# Mutating a minibinder against a HAD superfamily hydrolase

The target is a putative hydrolase of the HAD superfamily from Alphaproteobacteria.

Target sequence: MVAQHFEHIDTWVFDLDNTLYHPSADLFGLMDPKFAAYVMRVTGFDAARAAQLAIDYWHSHGSTMAGLMEEHNVDPHHFLAEVHDIDISHLTTDPALAEAIGTLPGRKIVYTNGSNHHAARVLNARGLTHAFDAVFGIEEAALTPKPHAQSFATVFGRAGVTPTTAAMFEDEARNLVVPHDLGMRTVHVHETPLDAAHVHHGTDNLTAFLSQVLR

Starting binder: MTREEVREFFEQHREVYRRAFEARGADDLGEFEEWLVEKVDEIEDPEEREAFVAAVYLQFLRGRHERLLEEAR

All structures and binding effects here come from computation, not measurement.

## Tyr57Gly and Leu61Val

Q: On the binder's third helix, Tyr57 rests on target Ala48 and Ala51, and Leu61 on target Ala51, Gln52 and Ile55. Where is a candidate with Tyr57Gly and Leu61Val predicted to land relative to the starting design?

A: Far below it, so the start remains the running best. No reliable binding arrangement emerges. Both side chains shrink, which probably leaves a largely nonpolar target patch uncovered.

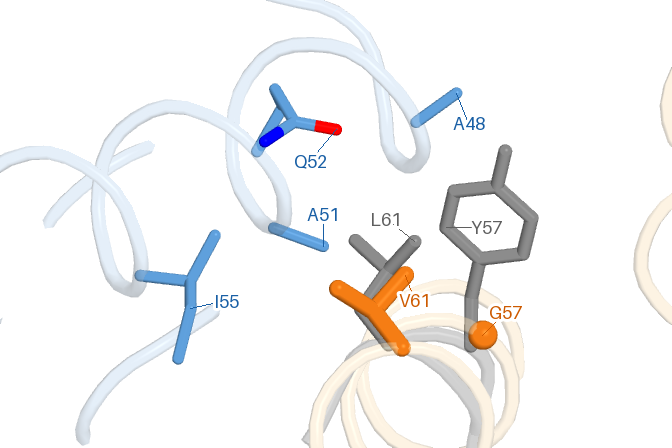
Tyr57Gly and Leu61Val are overlaid on the earlier pose, with old side chains gray, new ones orange, and target Ala48, Ala51, Gln52 and Ile55 blue. These views use one predicted model apiece and draw its polar contacts as dashes; only those that persist from model to model count as bonds in the text.

## Gln59Val

Q: Binder Gln59, also on the third helix, grazes target Phe28, Gly29 and Asp32. Will Gln59Val let the binder engage the target more strongly?

A: Yes, more strongly, by prediction, and the mutation is kept. Val59 only brushes target Asp32. Binder Leu58 trades target Asp32 for Phe35, while binder Arg62 loses its salt bridge to Asp32. Better nonpolar packing may help, but these mixed changes offer no clear explanation.

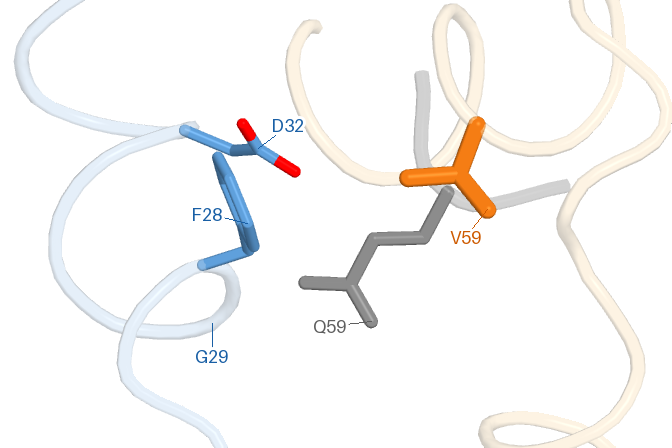
Gln59Val is shown with target Phe28, Gly29 and Asp32.

## Ala51Gly and Val59Glu

Q: Binder Ala51, on the third helix, sits against target Ala37, and binder Val59 brushes target Asp32. Does pairing Ala51Gly with Val59Glu disrupt association with the target?

A: No, predicted association is about the same, and the running best stands. Gly51 makes only faint contact, and Glu59 brings its negative charge near target Asp32. A new salt bridge from binder Glu47 to target Arg41 may offset those costs.

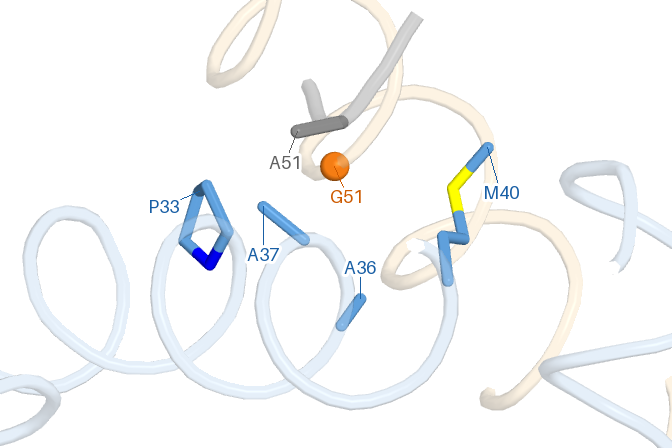
Ala51Gly is shown with target Pro33, Ala36, Ala37 and Met40.

## Val59Glu

Q: Binder Val59 still lies at the edge of target Asp32. Is Val59Glu alone likely to strengthen binding?

A: No, it is predicted to weaken binding greatly and is dropped. Glu59 sits near target Asp32, and binder Leu58 loses target Phe35, although binder Arg62 regains its salt bridge. Charge repulsion is a plausible cost, but it must depend on context, since the same mutation is tolerated alongside Ala51Gly.

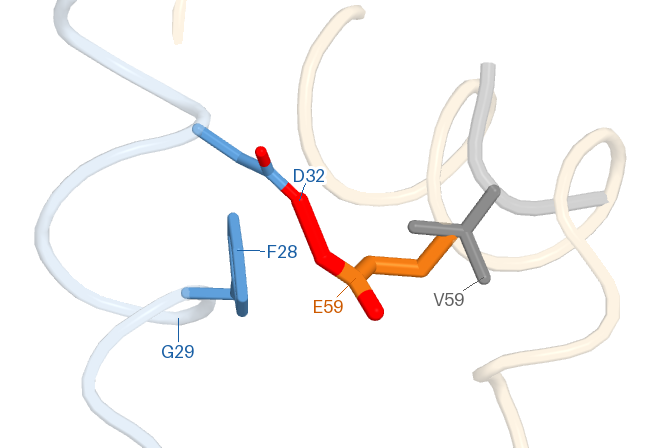
Val59Glu is shown with target Phe28, Gly29 and Asp32.

## Phe9Lys and Ala51Val

Q: Phe9, on the binder's first helix, covers target Ala47 and Ala48, while binder Ala51 meets target Ala37. Is a candidate with Phe9Lys and Ala51Val better, worse or the same as the running best?

A: Much worse in the prediction, with no dependable pose, so neither is kept. Lysine may put a charge on nonpolar surface, or valine may crowd a tight spot.

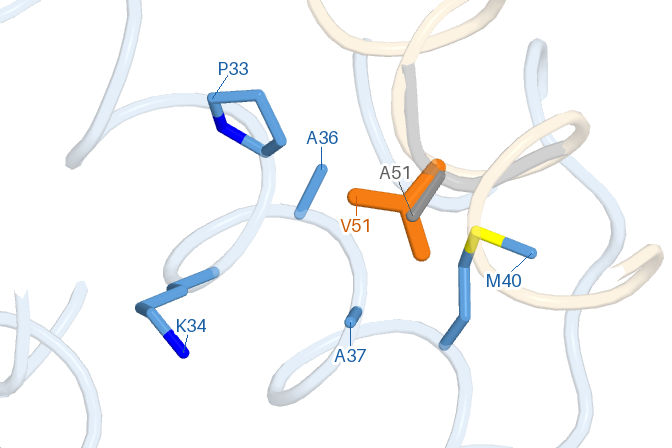
Ala51Val is overlaid on the earlier pose near target Pro33, Ala36, Ala37 and Met40.

## Glu42Ala and Ala51Gly

Q: Glu42, on the binder's second helix, has no lasting target contact, while binder Ala51 touches target Ala37. Briefly: Glu42Ala with Ala51Gly, and binding?

A: The pair sharply impairs predicted binding and is discarded. Ala42 remains out of steady contact, Gly51 only skims the target, and binder Glu50 loses its hydrogen bond to the target Ala47 backbone. These changes do not explain so large a drop.

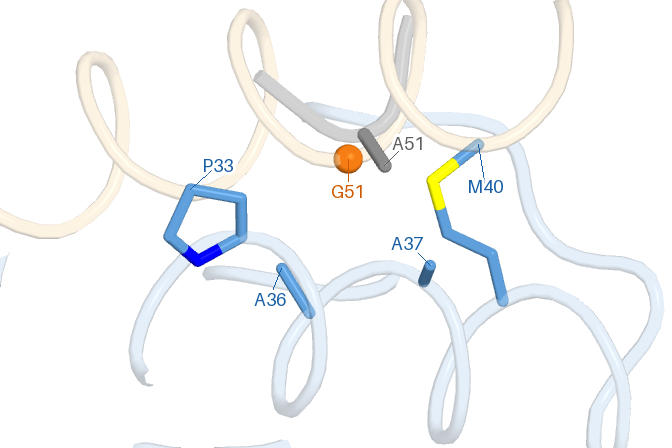
Ala51Gly appears beside target Pro33, Ala36, Ala37 and Met40.

## Ala55Lys and Leu61Tyr

Q: On the binder's third helix, Ala55 nestles against target Asp32 and Pro33, and Leu61 against target Ala51 and Ile55. Where does a candidate with Ala55Lys and Leu61Tyr land relative to the running best?

A: Far below it in predicted binding, and it is set aside. The binder cannot be placed with confidence. Lysine could in principle pair with target Asp32, but either larger side chain may simply fail to fit.

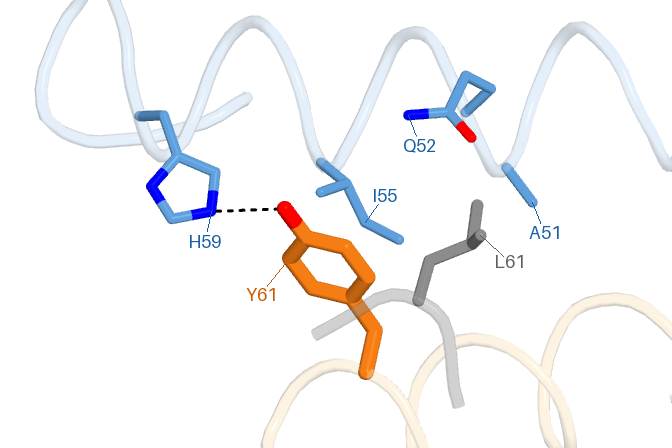
Leu61Tyr is shown with target Ala51, Gln52, Ile55 and His59.

## Phe9Met and Glu71Lys

Q: Binder Phe9 lies over target Ala47 and Ala48, and Glu71, on the binder's fourth helix, is near the similarly charged target Asp26. Will Phe9Met with Glu71Lys let the binder engage more strongly?

A: No, far less strongly in the model, so both are dropped. The pose becomes uncertain. Reversing the charge looks helpful on paper, which hints that the aromatic ring matters, but the two effects cannot be separated.

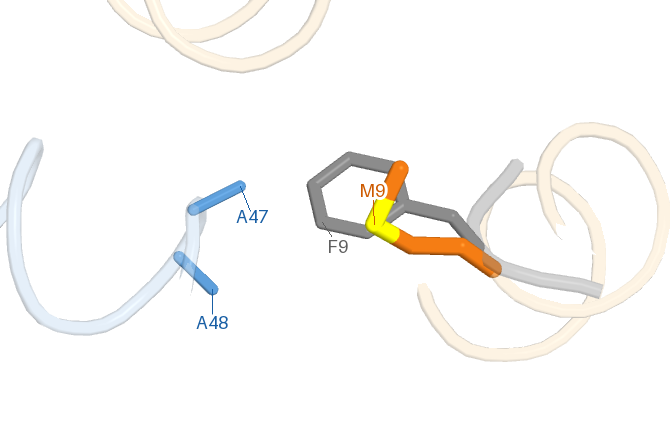
Phe9Met is overlaid on the earlier pose beside target Ala47 and Ala48.

## Ala55Gly and Val59Glu

Q: Binder Ala55 presses on target Asp32 and Pro33, and binder Val59 just reaches Asp32. Does combining Ala55Gly and Val59Glu disrupt association?

A: No, predicted association is promoted, and this becomes the running best. Gly55 lightly touches target Asp32, Pro33 and Ala36. Binder Leu58, Glu59 and Arg62 now all lie against target Asp32, although Glu59 faces like charges there and at target Asp26. Since Val59Glu alone fares badly, Ala55Gly makes the difference in this pairing. Removing a methyl group may let the helix settle around the aspartate.

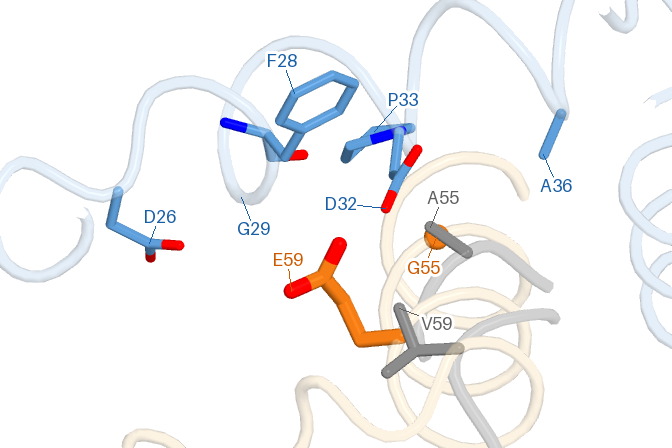
Ala55Gly and Val59Glu are shown with target Asp26, Asp32, Pro33 and Ala36.

## Leu58Thr and Arg62Pro

Q: On the binder's third helix, Leu58 contacts target Asp32, Ala51 and Ala54, and Arg62 forms a salt bridge with Asp32. Is Leu58Thr with Arg62Pro likely to strengthen binding?

A: No, it is expected to weaken binding severely, and neither is retained. The binder shifts, with Thr58 meeting target Ile55 and Pro62 making no stable contact. Lost nonpolar bulk, the missing arginine and proline's tendency to break helices could all contribute.

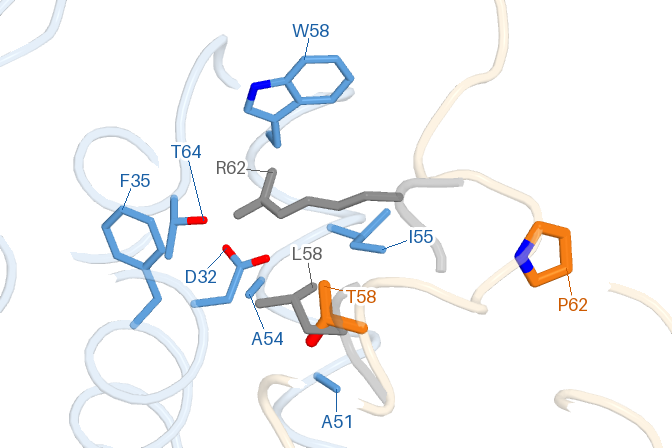
Leu58Thr and Arg62Pro are shown with target Asp32, Ala51, Ala54 and Ile55.

## Glu50Tyr and Tyr57Met

Q: Glu50, on the binder's third helix, leans on target Met40, and binder Tyr57 covers target Ala48 and Ala51. Is a candidate with Glu50Tyr and Tyr57Met better, worse or the same as the running best?

A: Far worse, as computed, and it is not kept. No trustworthy pose results. Tyrosine may be too bulky at binder position 50, or flexible methionine may poorly replace a flat ring over the target alanines.

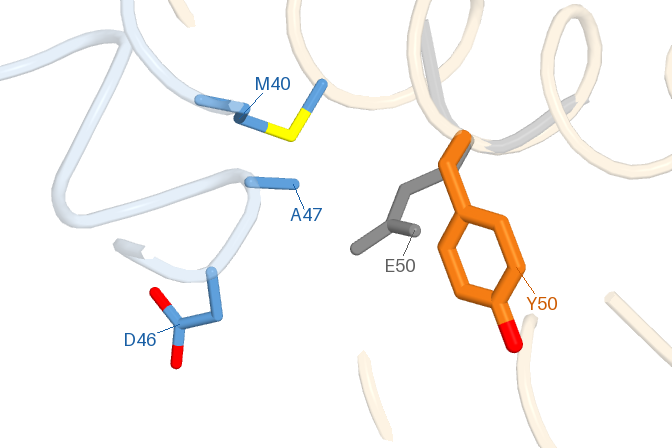
Glu50Tyr is overlaid on the earlier pose near target Met40, Asp46 and Ala47.

## Tyr57Leu and Leu58His

Q: Binder Tyr57 touches target Ala48 and Ala51, and its neighbor Leu58 touches target Asp32, Ala51 and Ala54. Briefly: Tyr57Leu with Leu58His, and binding?

A: The pair badly impairs modelled binding, leaving the running best unchanged. With no settled pose, the cause is uncertain. Leucine may cover less surface than tyrosine, and polar histidine may suit the target alanines poorly.

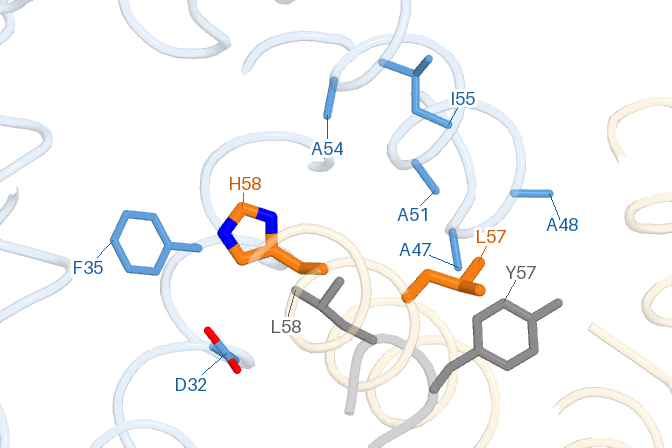
Tyr57Leu and Leu58His are shown with target Asp32, Ala48, Ala51 and Ala54.

## Glu50Asp and His65Pro

Q: Binder Glu50 rests on target Met40, while His65, at the start of the binder's fourth helix, has no consistent target contact. Where does a candidate with Glu50Asp and His65Pro land relative to the running best?

A: Above it in predicted binding, and both mutations carry forward. Asp50 keeps the Met40 contact, Pro65 has no steady partner, and binder Leu58 gains target Ile55. The shorter acid may fit more neatly, or proline may steady the start of its helix, but neither can be credited alone.

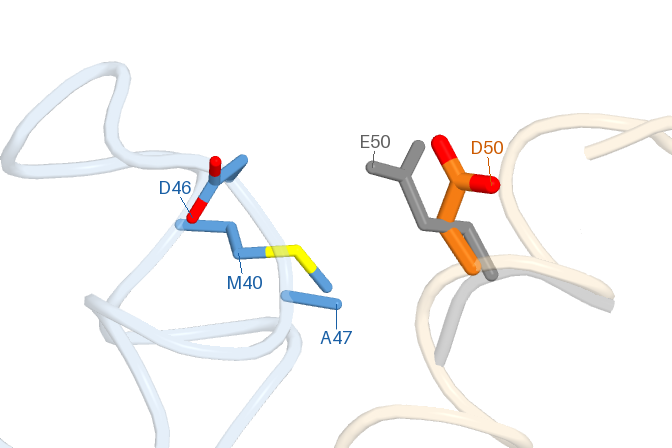
Glu50Asp is shown with target Met40, Asp46 and Ala47.

## Gly55Arg and Arg62Tyr

Q: Binder Gly55 skims target Asp32, Pro33 and Ala36. Binder Arg62 lies along target Phe28 and Ile55 and pairs with Asp32. Will Gly55Arg with Arg62Tyr let the binder engage more strongly?

A: No, much less strongly, by prediction, and both are rejected. No convincing complex forms in the model. Arginine may overfill the space at binder position 55, and tyrosine cannot preserve the salt bridge.

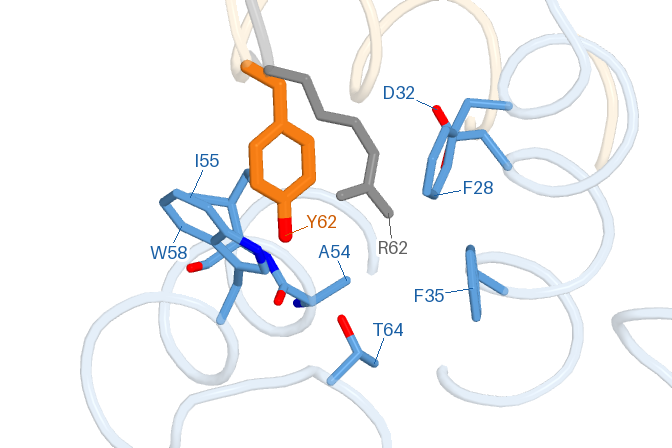
Arg62Tyr is overlaid on the earlier pose near target Phe28, Asp32, Ile55 and Trp58.

## Ala54Trp and Glu59His

Q: Binder Ala54, on the third helix, abuts target Ala47, and binder Glu59 touches target Asp32 and lies near Asp26. Does Ala54Trp with Glu59His disrupt association?

A: Yes, predicted association is severely disrupted, so the running best stays. The binder's placement is unreliable. Histidine removes a like charge, but tryptophan may wedge the surfaces apart, though neither is tested alone.

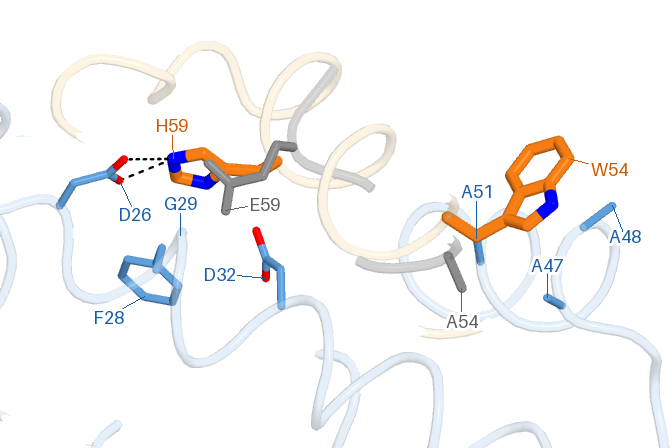
Ala54Trp and Glu59His are shown with target Asp26, Asp32, Ala47 and Ala51.

## Leu58Tyr

Q: Binder Leu58 sits among target Asp32, Ala51, Ala54 and Ile55. Is Leu58Tyr likely to strengthen binding?

A: No, it is predicted to weaken it, and leucine stays. Tyr58 keeps those partners except target Ala51. Binder Arg62 leaves target Asp32 for target Trp58 and a salt bridge with target Glu172. The larger ring seems to fit less well and displace the arginine.

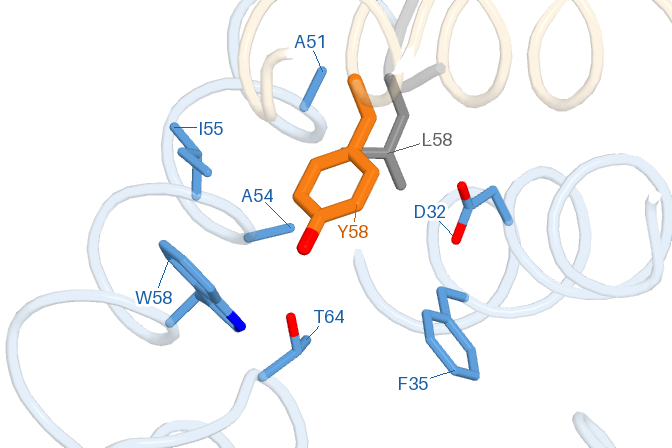
Leu58Tyr is shown with target Asp32, Ala51, Ala54, Ile55 and Trp58.

## Ala54Val and Glu59Asp

Q: Binder Ala54 meets target Ala47, and binder Glu59 lies against target Asp32. Is a candidate with Ala54Val and Glu59Asp better, worse or the same as the running best?

A: Far worse in the prediction, with no well-defined pose, so neither is adopted. Even valine may be too large at binder position 54, or the shorter acid may hold its charge awkwardly near the target aspartates.

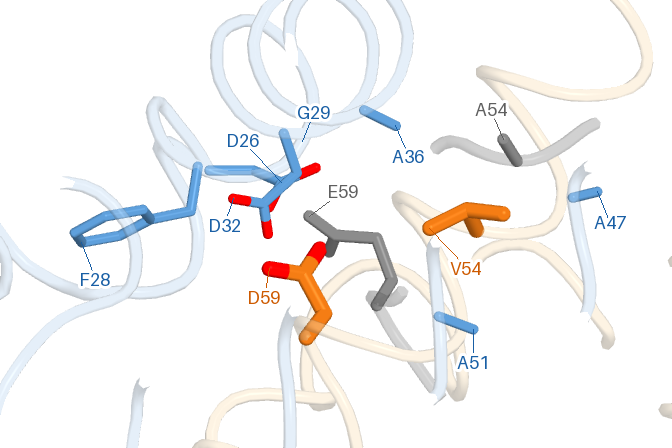
Ala54Val and Glu59Asp are shown with target Asp26, Asp32, Ala47 and Ala51.

## Phe52Leu

Q: Binder Phe52, on the third helix, makes glancing contact with target Pro33. Briefly: Phe52Leu and binding?

A: Essentially no predicted effect, and the mutation is not carried forward. Leu52 has no persistent target contact, suggesting that the original touch contributes little.

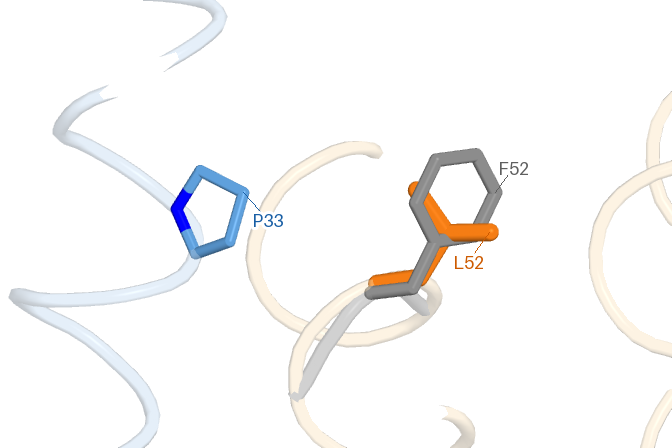
Phe52Leu is shown with target Pro33.

## What the target wants from a binder

The overall best design carries Glu50Asp, Ala55Gly, Gln59Glu (by way of valine) and His65Pro. It is predicted to bind far better than the start, with a confidently modelled interface.

Final binder: MTREEVREFFEQHREVYRRAFEARGADDLGEFEEWLVEKVDEIEDPEERDAFVAGVYLEFLRGRPERLLEEAR

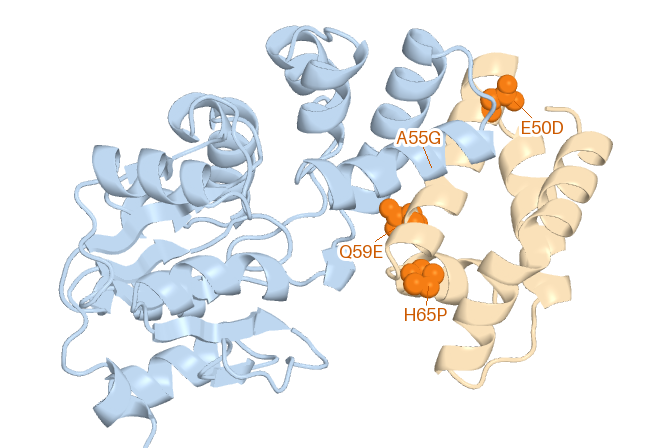
The final complex shows the target in pale blue and the binder in pale orange, with side chains that differ from the start as orange spheres.

The predictions favor nonpolar cover for the target's Ala47, Ala48, Ala51, Ala54 and Ile55. The binder supplies it with the aromatic Phe9 and Tyr57 and the aliphatic Leu58 and Leu61. Every candidate that changes one of these fares worse, although only Leu58 is tested alone.

They also favor small residues where the binder's third helix runs close to the target, namely alanine at 54 and glycine at 55, and they accommodate binder Asp50 against target Met40. Glutamate at binder position 59 is favored only alongside Gly55. Farther along, binder Arg62, Arg64 and Arg67 form salt bridges with target Asp32, Glu172 and Asp26, respectively.

Judging mostly from paired mutations, the predictions disfavor bulk at binder positions 54 and 55, loss of the rings at 9 and 57, polar or larger replacements for Leu58, and removal of Arg62.